The target is GreA, a bacterial transcription elongation factor. The site is a broad patch of helices, strands and loops, and the binder is an 82-residue helical minibinder with a C-terminal tail.

Target sequence: MSYALYNTQAMNPREDENTYLSQEKFDELTEELEHLKTVRRREIAEQLEYARSLGDLSENAEYEEARNLQAATEDRIRVIEEQLSHARIIEHAKGKGNTVSLGTTVSIQKQGDKDDHIYEIVGSAEANMQERKISHLSPLGSALMGKKKGDVFTFETPKGAQKYKIVSIK

Starting binder: MSEKIREILKRLLEGKLDGEEAERAIAELFREAKKEGLTEKEVFDIAEEVADEKAKKEGKDPKEYQEAFDFFFYGIPPGLDL

Structure prediction before any mutation:
């Protein structure tokens, strides 16, 4: 998969509107949304009322802080609602291990190396370099999609081309 | 013109973007590159310059920032060389 193809997929409006989430992440966002809309909104309303009871609102740092928290909270609510409204749930492969798909963990080995490299294939919102979670839309992620244990594929970039082997799928 | 591209690349290296924000920044990067008539290779060359400059300022190995760009652009994890 060339980088030009990856770039086109990332700019596609329909793909930009989809948010691929694990069930766990979907549940986490749903819980955060509920907490923000109930508990957090009430806490901020109480902070605003307390700050107003102190008098001079024009120089009240507590009032300004509460207003800033309110704005940040409402912004986060809006973002989460947007993500959930466009969410598509991915399911993890439960030990069937036949093919690489969204939510699977794949082990690959570079030709000539003995070391395995383990990645989880995730939606773009969950991609994280340090957790070794790669987007299924990235060039490497998309090249892995649909592969089976033992498959060998060539991955090409402007820096060169390498062959990789799928060692295991979990 | 290339200053906008450099600003986006620097933003990616600050480590403050989540995965979706980073992908949006990469899309913006290549939109701006298209406007300037830059090829993919030219963009990657600029990215290497930015990585080297940041590493030099911080007294770090430029490999760290180059690996971050490899992940952002290709999904290539740290330690997986081409």
């Amino acid at each position: 998969m060339s980088y030009a193809l990856y770039n086109t997929q990332a700019m596609n409006p329909r793909e930009d509107e989809n948010t691929y989430l694990s069930q766990e992440k979907f549940d986490e966002l749903t819980e955060e949304l509920e907490h923000l809309k109930t508990v957090r909104r009430r806490e901020i309303a109480e902070q605003l009322e307390y700050a107003r009871s102190l008098g001079d609102l024009s120089e009240n740092a507590e009032y300004e802080e509460a207003r800033n928290l309110q704005a940040a909270t409402e912004d986060r609510i809006r973002v989460i609602e947007e993500q959930l409204s466009h969410a598509r749930i991915i399911e993890h492969a439960k030990g069937k291990g036949n093919t690489v798909s969204l939510g699977t963990t794949v082990s690959i080995q570079k030709q000539g190396d003995k070391d395995d490299h383990i990645y989880e294939i995730v939606g773009s919102a969950e991609a994280n370099m340090q957790e070794r979670k790669i987007s299924h839309l990235s060039p490497l992620g998309s090249a892995l999609m649909g592969k089976k244990k033992g498959d060998v594929f060539t991955f090409e970039t402007p820096k060169g081309a390498q062959k990789y082997k799928i060692v295991s799928i979990k | 013109m290339s200053e906008k591209i450099r600003e986006i690349l620097k933003r990616l290296l600050e480590g403050k973007l989540d995965g979706e924000e980073a992908e949006r920044a990469i899309a913006e990067l290549f939109r701006e590159a298209k406007k300037e008539g830059l090829t993919e290779k030219e963009v990657f060359d600029i990215a290497e310059e930015v990585a080297d400059e940041k590493a030099k300022k911080e007294g770090k190995d430029p490999k760290e920032y180059q690996e971050a760009f490899d992940f952002f652009f290709y999904g290539i994890p740290p330690g997986l060389d081409l």

All structures and shifts in binding here are computed, not measured. Each round alters the working design, meaning the best binder so far, and changes carry forward only where I say so.

Round 1 is Phe30Tyr, in binder helix 2, where the phenylalanine rests against target Tyr3. It is worth a look because predicted binding hardly moves. The tyrosine finds no steady partner, which suggests the old contact contributes little. Phe30 stays.

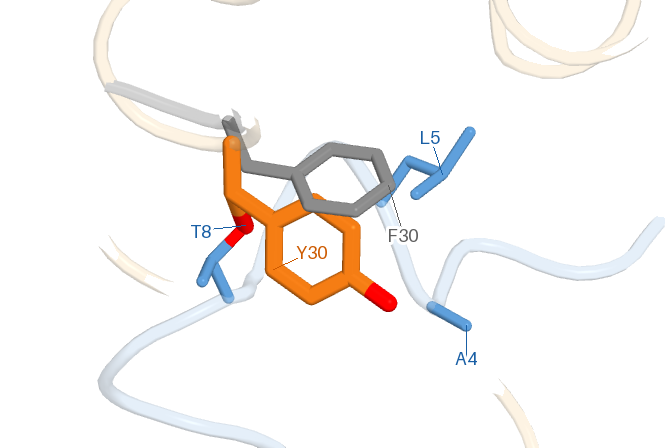
Phe30Tyr near target Ala4, Leu5 and Thr8, with the old binder overlaid on the new pose (old side chain gray, new orange, target blue). Only one of the repeated predictions is pictured each time, with dashes for its possible hydrogen bonds; the description keeps to bonds found in a majority of the models.

Round 2 is Ile26Val, at a helix 2 residue that grazes target Tyr3. The predicted verdict is stabilizing for binding, and Val26 is kept. The valine settles against Tyr3, perhaps because losing a methyl group allows a closer fit. Binder Glu20 and Pro77 also pick up target Ser124 and Ile134, respectively.

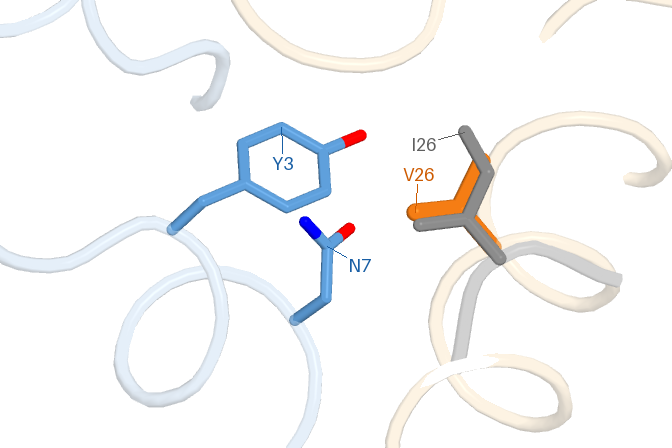
Ile26Val beside target Tyr3 and Asn7.

Round 3 is Phe71Asn, replacing a helix 4 ring that lies on target Asn128 and Met129. Introduced into the working design, it produces a large predicted loss, and the binder can no longer be placed reliably. A small polar amide probably cannot replace the ring's nonpolar surface against methionine.

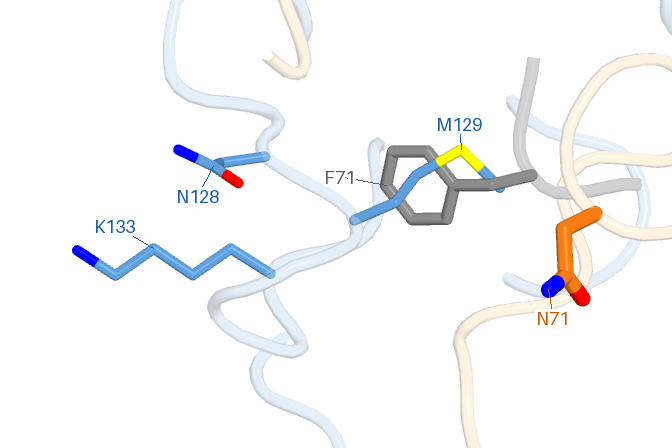
Phe71Asn with target Asn128, Met129 and Lys133.

Round 4 is Glu40Gln/Phe71Tyr/Pro78Ala. Binder Glu40, in helix 3, hydrogen-bonds to the backbone of target Ala4, and Phe71 covers target Asn128 and Met129. In the tail, Pro78 also meets Met129 and bonds through its backbone to target Tyr119. The set merits a look because predicted binding falls sharply. No trustworthy pose remains, and the loss cannot be assigned to any one change.

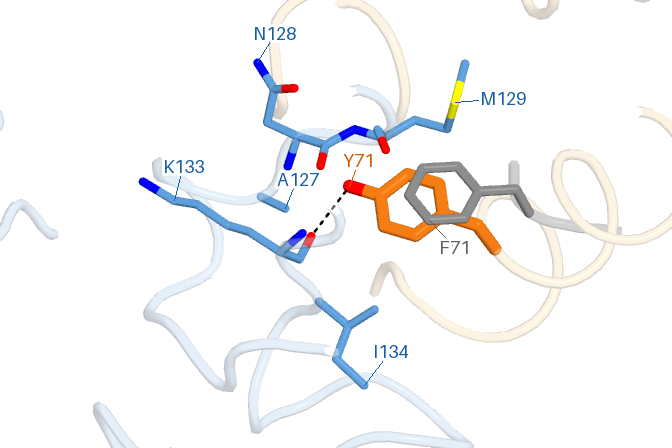
Phe71Tyr among target Asn128, Met129 and Ile134.

Round 5 is Gly19Ser/Leu80Val. Gly19, in helix 2, skims target Ser124, Ala125 and Ala127. The tail's Leu80 nestles among target Ile108, Tyr119 and Tyr164, with a backbone hydrogen bond to the last. The computed verdict is destabilizing for binding. Ser19 gains bonds to the target backbone, but Val80 reaches only target His117 and Tyr119, and binder Asp70 loses its salt bridge to target Lys159. Valine may be too short, though neither change is tested alone.

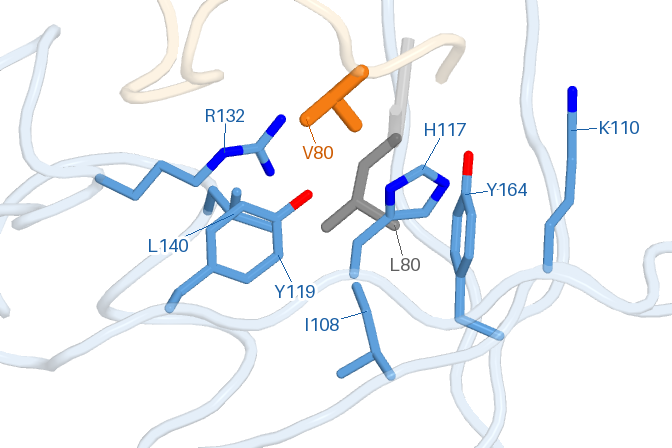
Leu80Val with target Ile108, His117, Tyr119 and Tyr164.

Round 6 is Glu23Tyr, at a helix 2 glutamate that hydrogen-bonds to target Ser124 and Ser135. In the working design, it produces a loss in predicted binding. The ring touches target Tyr6, Ala10, Ser124 and Leu137 and bonds to the Ala10 backbone, but both serine bonds go, and binder Val26 leaves target Tyr3. The added packing apparently does not repay those losses.

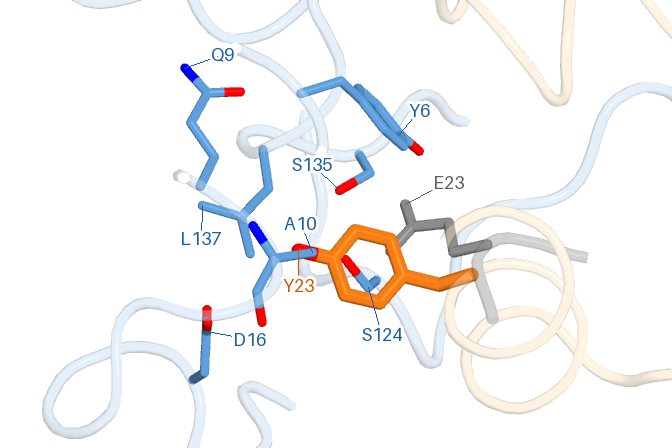
Glu23Tyr with target Tyr6, Ala10, Ser124 and Ser135.

Round 7 is Phe72Trp/Tyr74Asn, both in helix 4. The Phe72 backbone bonds to target Tyr3. Tyr74 sits among target Tyr3, Pro139, Phe155, Thr157 and Pro158, and pairs backbones with target Leu140. The combination deserves attention because it severely impairs predicted binding, leaving no dependable pose. Removing such a well-surrounded ring is a plausible cause, but the bulkier tryptophan could also contribute.

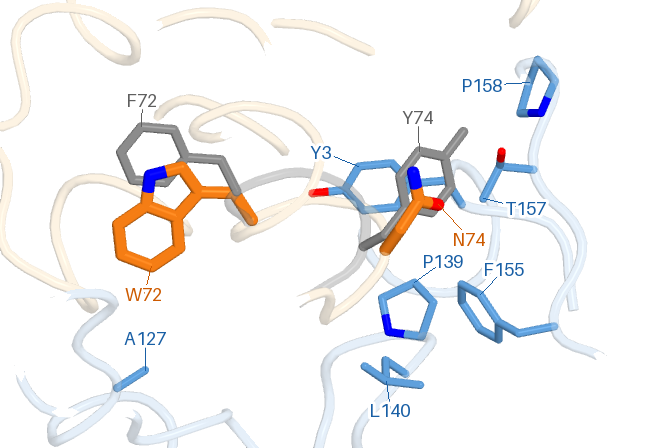
Phe72Trp/Tyr74Asn overlaid on the earlier pose, near target Tyr3, Pro139, Phe155 and Pro158.

Round 8 is Phe71Pro, again replacing the ring on target Asn128 and Met129. The predicted verdict is strongly destabilizing for binding, and the binder's placement becomes uncertain. Proline can distort a helix, but asparagine fares badly too, so the missing ring is the simpler explanation.

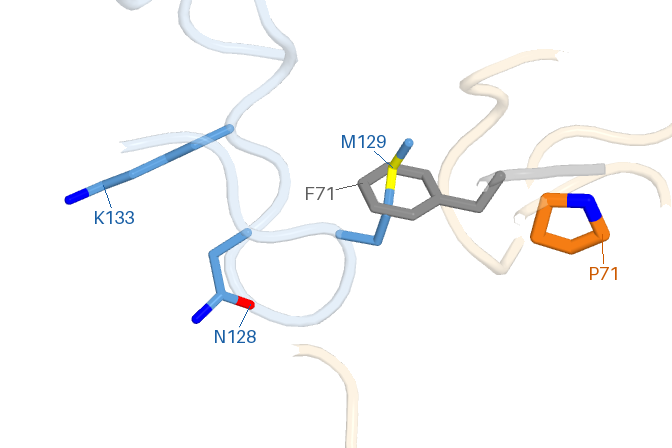
Phe71Pro with target Asn128, Met129 and Lys133.

Round 9 is Phe44Tyr/Tyr74Leu. Phe44, in helix 3, leans on target Pro158, while Tyr74 fills the neighboring site between target Tyr3, Pro139 and Phe155. Put into the working design, the pair lowers predicted binding. Tyr44 only brushes Pro158. Leu74 retains the backbone bond and touches target Pro139 and Thr157, but gives up Tyr3, Phe155 and Pro158. Thinner packing at either position could be responsible.

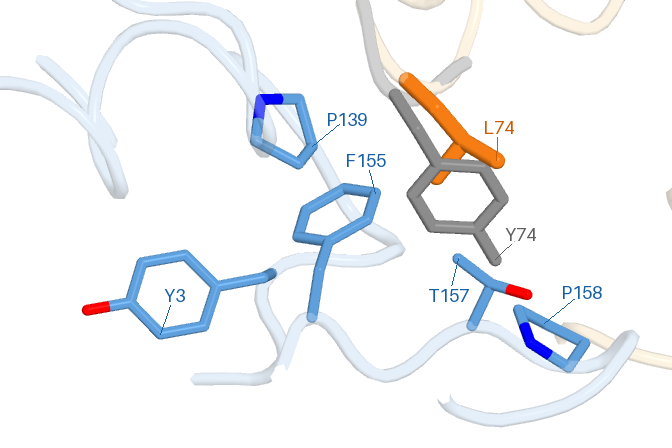
Tyr74Leu with target Tyr3, Pro139, Phe155, Thr157 and Pro158.

Round 10 is Asp81Ser, at a tail residue whose backbone bonds to target Lys110. It is worth noting because it improves predicted binding, so Ser81 is kept. The backbone bond persists, and local contacts do not explain the gain. Farther away, binder Glu23 meets target Met11 and Glu40 rests on target Ala4, while Tyr74 loses target Phe155.

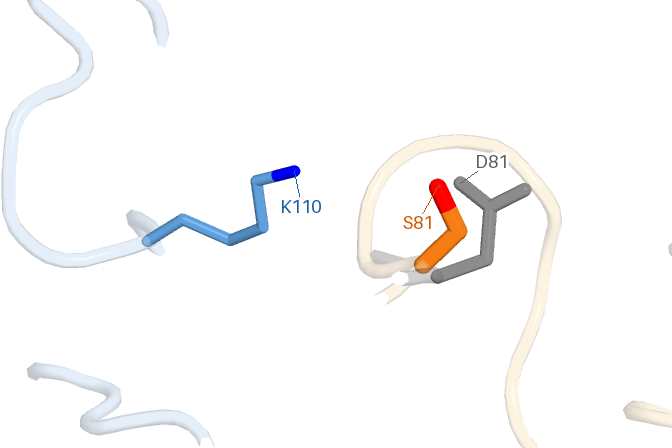
Asp81Ser beside target Lys110.

Round 11 is Ala27Glu/Phe30Tyr, at helix 2 residues touching target Met11 and Tyr3, respectively. The computed verdict is neutral for binding, and neither is kept. Glu27 has no steady partner, and Tyr30 lies on target Leu5. Binder Glu40 trades its hydrogen bonds for packing against target Pro158, so gains and losses may cancel.

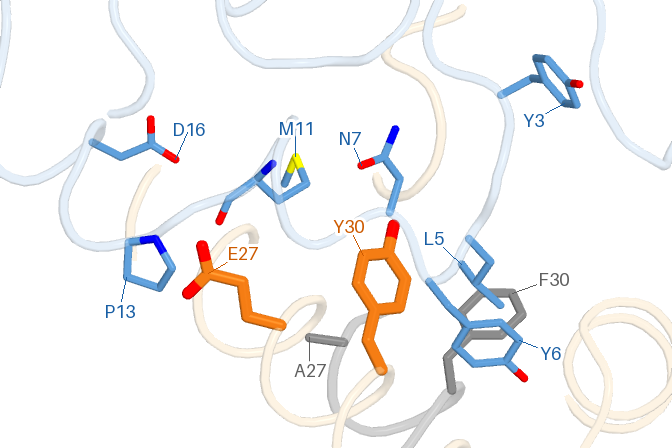
Ala27Glu/Phe30Tyr near target Tyr3, Leu5 and Met11.

Round 12 is Ala27Gly/Gly79Arg. Ala27 contacts target Met11, and the tail's Gly79 lies just within reach of target Lys110, His117 and Tyr119. Added to the working design, they produce a steep predicted loss, with no credible pose. Glycine may loosen the helix, or arginine may crowd the tail and repel Lys110.

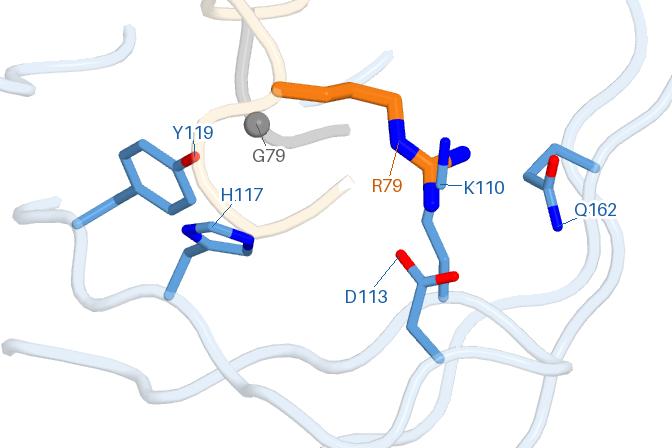
Gly79Arg overlaid on the earlier pose, near target Lys110, His117 and Tyr119.

Round 13 is Gly19Ala/Glu20Val/Phe73Leu. Gly19 lightly touches target Ser124, Ala125 and Ala127. Glu20 contacts Ala125 and forms a salt bridge with target Arg14, while Phe73, in helix 4, meets target Tyr3. The trio is worth examining because predicted binding improves, and all three carry forward. Ala19 now sits on target Ala125 and Ala127, Val20 lies against target Gln83 and Ala125, and Leu73 grazes target Pro139. Small nonpolar groups plausibly suit this alanine patch, though no single change can take the credit.

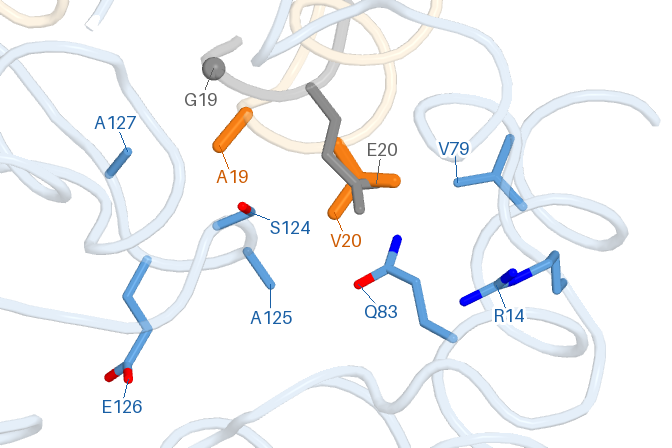
Gly19Ala/Glu20Val with target Arg14, Gln83, Ala125 and Ala127.

Round 14 is Val20Glu/Glu40Arg. Val20 touches target Gln83 and Ala125, and Glu40 touches target Ala4. The predicted verdict is heavily destabilizing for binding. The binder shifts, Glu20 scarcely reaches Ala125, Arg40 has no steady contact, and binder Glu23 loses its bond to target Ser124. Earlier designs tolerate Glu20, which casts suspicion on the arginine, but their neighboring residues differ.

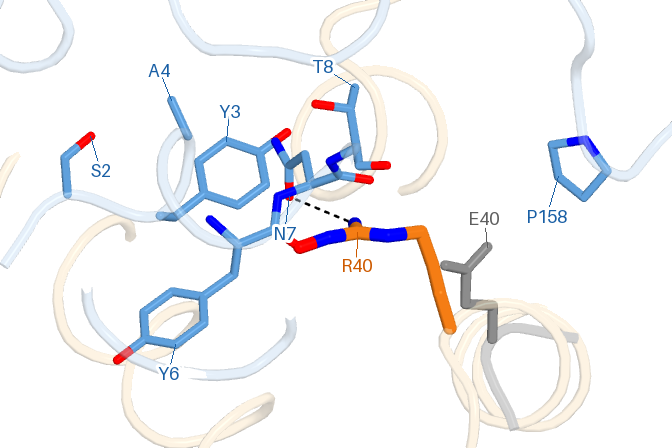
Glu40Arg near target Ser2, Tyr3, Ala4 and Pro158.

Round 15 is Glu40Ile/Phe44Ala. Glu40 rests on target Ala4, and Phe44 on target Pro158 and Lys159. Introduced into the working design, the pair weakens predicted binding. Ile40 reaches target Tyr3 and Pro158, but Ala44 keeps only Pro158, and binder Tyr74 loses target Pro139 and Thr157. The Phe44 ring may help seat this target loop, although its effect is not isolated.

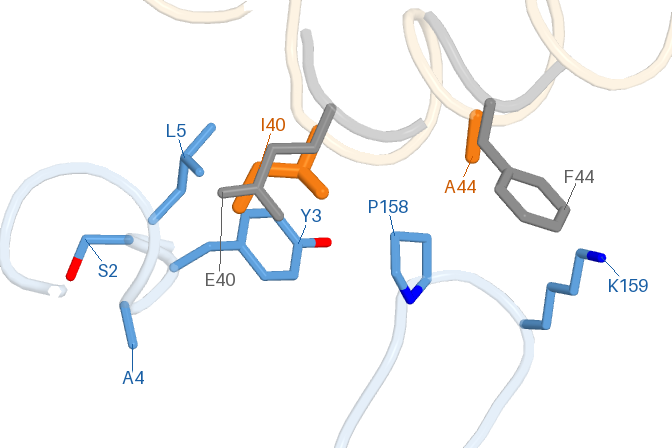
Glu40Ile/Phe44Ala with target Tyr3, Ala4, Pro158 and Lys159.

Round 16 is Leu73Asn, at a residue only marginally touching target Pro139. It is worth a look because predicted binding drops drastically, with no reliable pose. So faint a contact cannot explain that. Since phenylalanine and leucine are both tolerated, a hydrophobic residue here may support the binder's own fold.

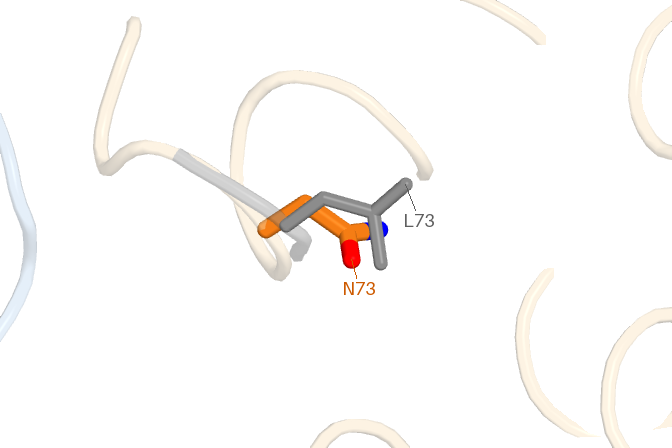
Leu73Asn, with no target residue near enough to draw.

Round 17 is Phe30Tyr/Leu82Ile. Phe30 now lacks a steady partner, and the terminal Leu82 lies along target Lys159, Gly160 and Gln162. The computed verdict is stabilizing for binding, and both are kept. Tyr30 settles on target Tyr6 and Met11, while Ile82 adds target Thr157 to the leucine's contacts. Phe30Tyr alone is neutral in round 1, but it has different partners here, so either change could be helping.

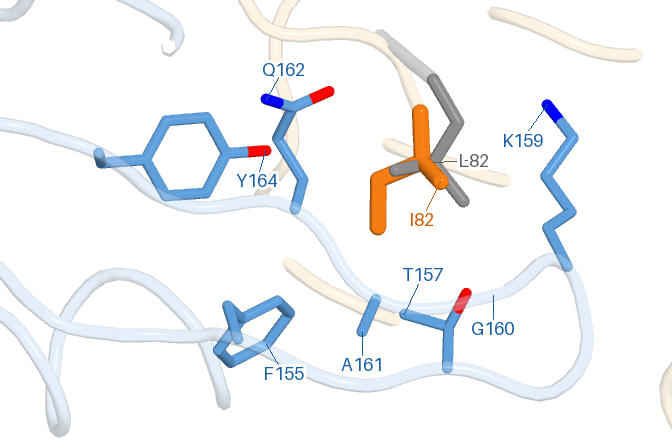
Leu82Ile with target Thr157, Lys159, Gly160 and Gln162.

The best design overall carries Gly19Ala/Glu20Val/Ile26Val/Phe30Tyr/Phe73Leu/Asp81Ser/Leu82Ile. Its predicted binding is far better than the starting binder's, and its interface is modelled with confidence.

Final binder: MSEKIREILKRLLEGKLDAVEAERAVAELYREAKKEGLTEKEVFDIAEEVADEKAKKEGKDPKEYQEAFDFFLYGIPPGLSI

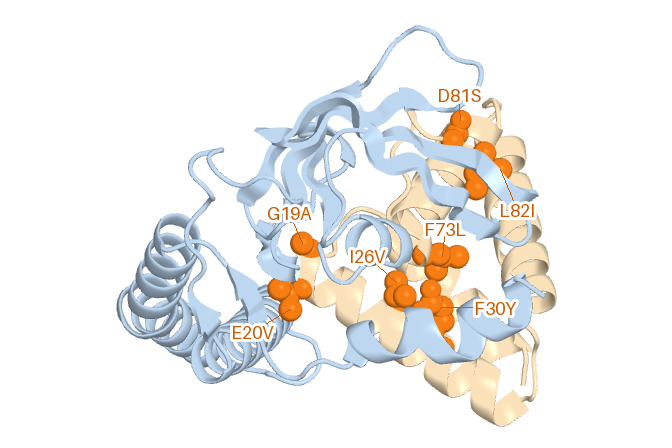
The final complex, with the target pale blue, the binder pale orange and the changed side chains as orange spheres.

For this target, the predictions favor an aromatic center: binder Phe71 on target Asn128 and Met129, Tyr74 against target Thr157 and Pro158 with its backbone bonded to Leu140, and Phe44 on target Pro158 and Lys159. The evidence is cleanest for Phe71, the only one of these changed alone.

Along binder helix 2, they favor small nonpolar side chains at 19, 20 and 26, and a glutamate at 23 that bonds to target Ser124. Position 30 accepts phenylalanine or tyrosine. The favored tail makes backbone hydrogen bonds to the target's strands, with Leu80 among target Ile108, Tyr119 and Tyr164, serine at 81 and a branched hydrophobic residue at 82.

They argue against removing the binder's ring at 71, or placing asparagine at 73 or tyrosine at 23. Smaller side chains at 44, 74 or 80 and arginine at 40 or 79 also look unfavorable, though that evidence comes only from combined changes.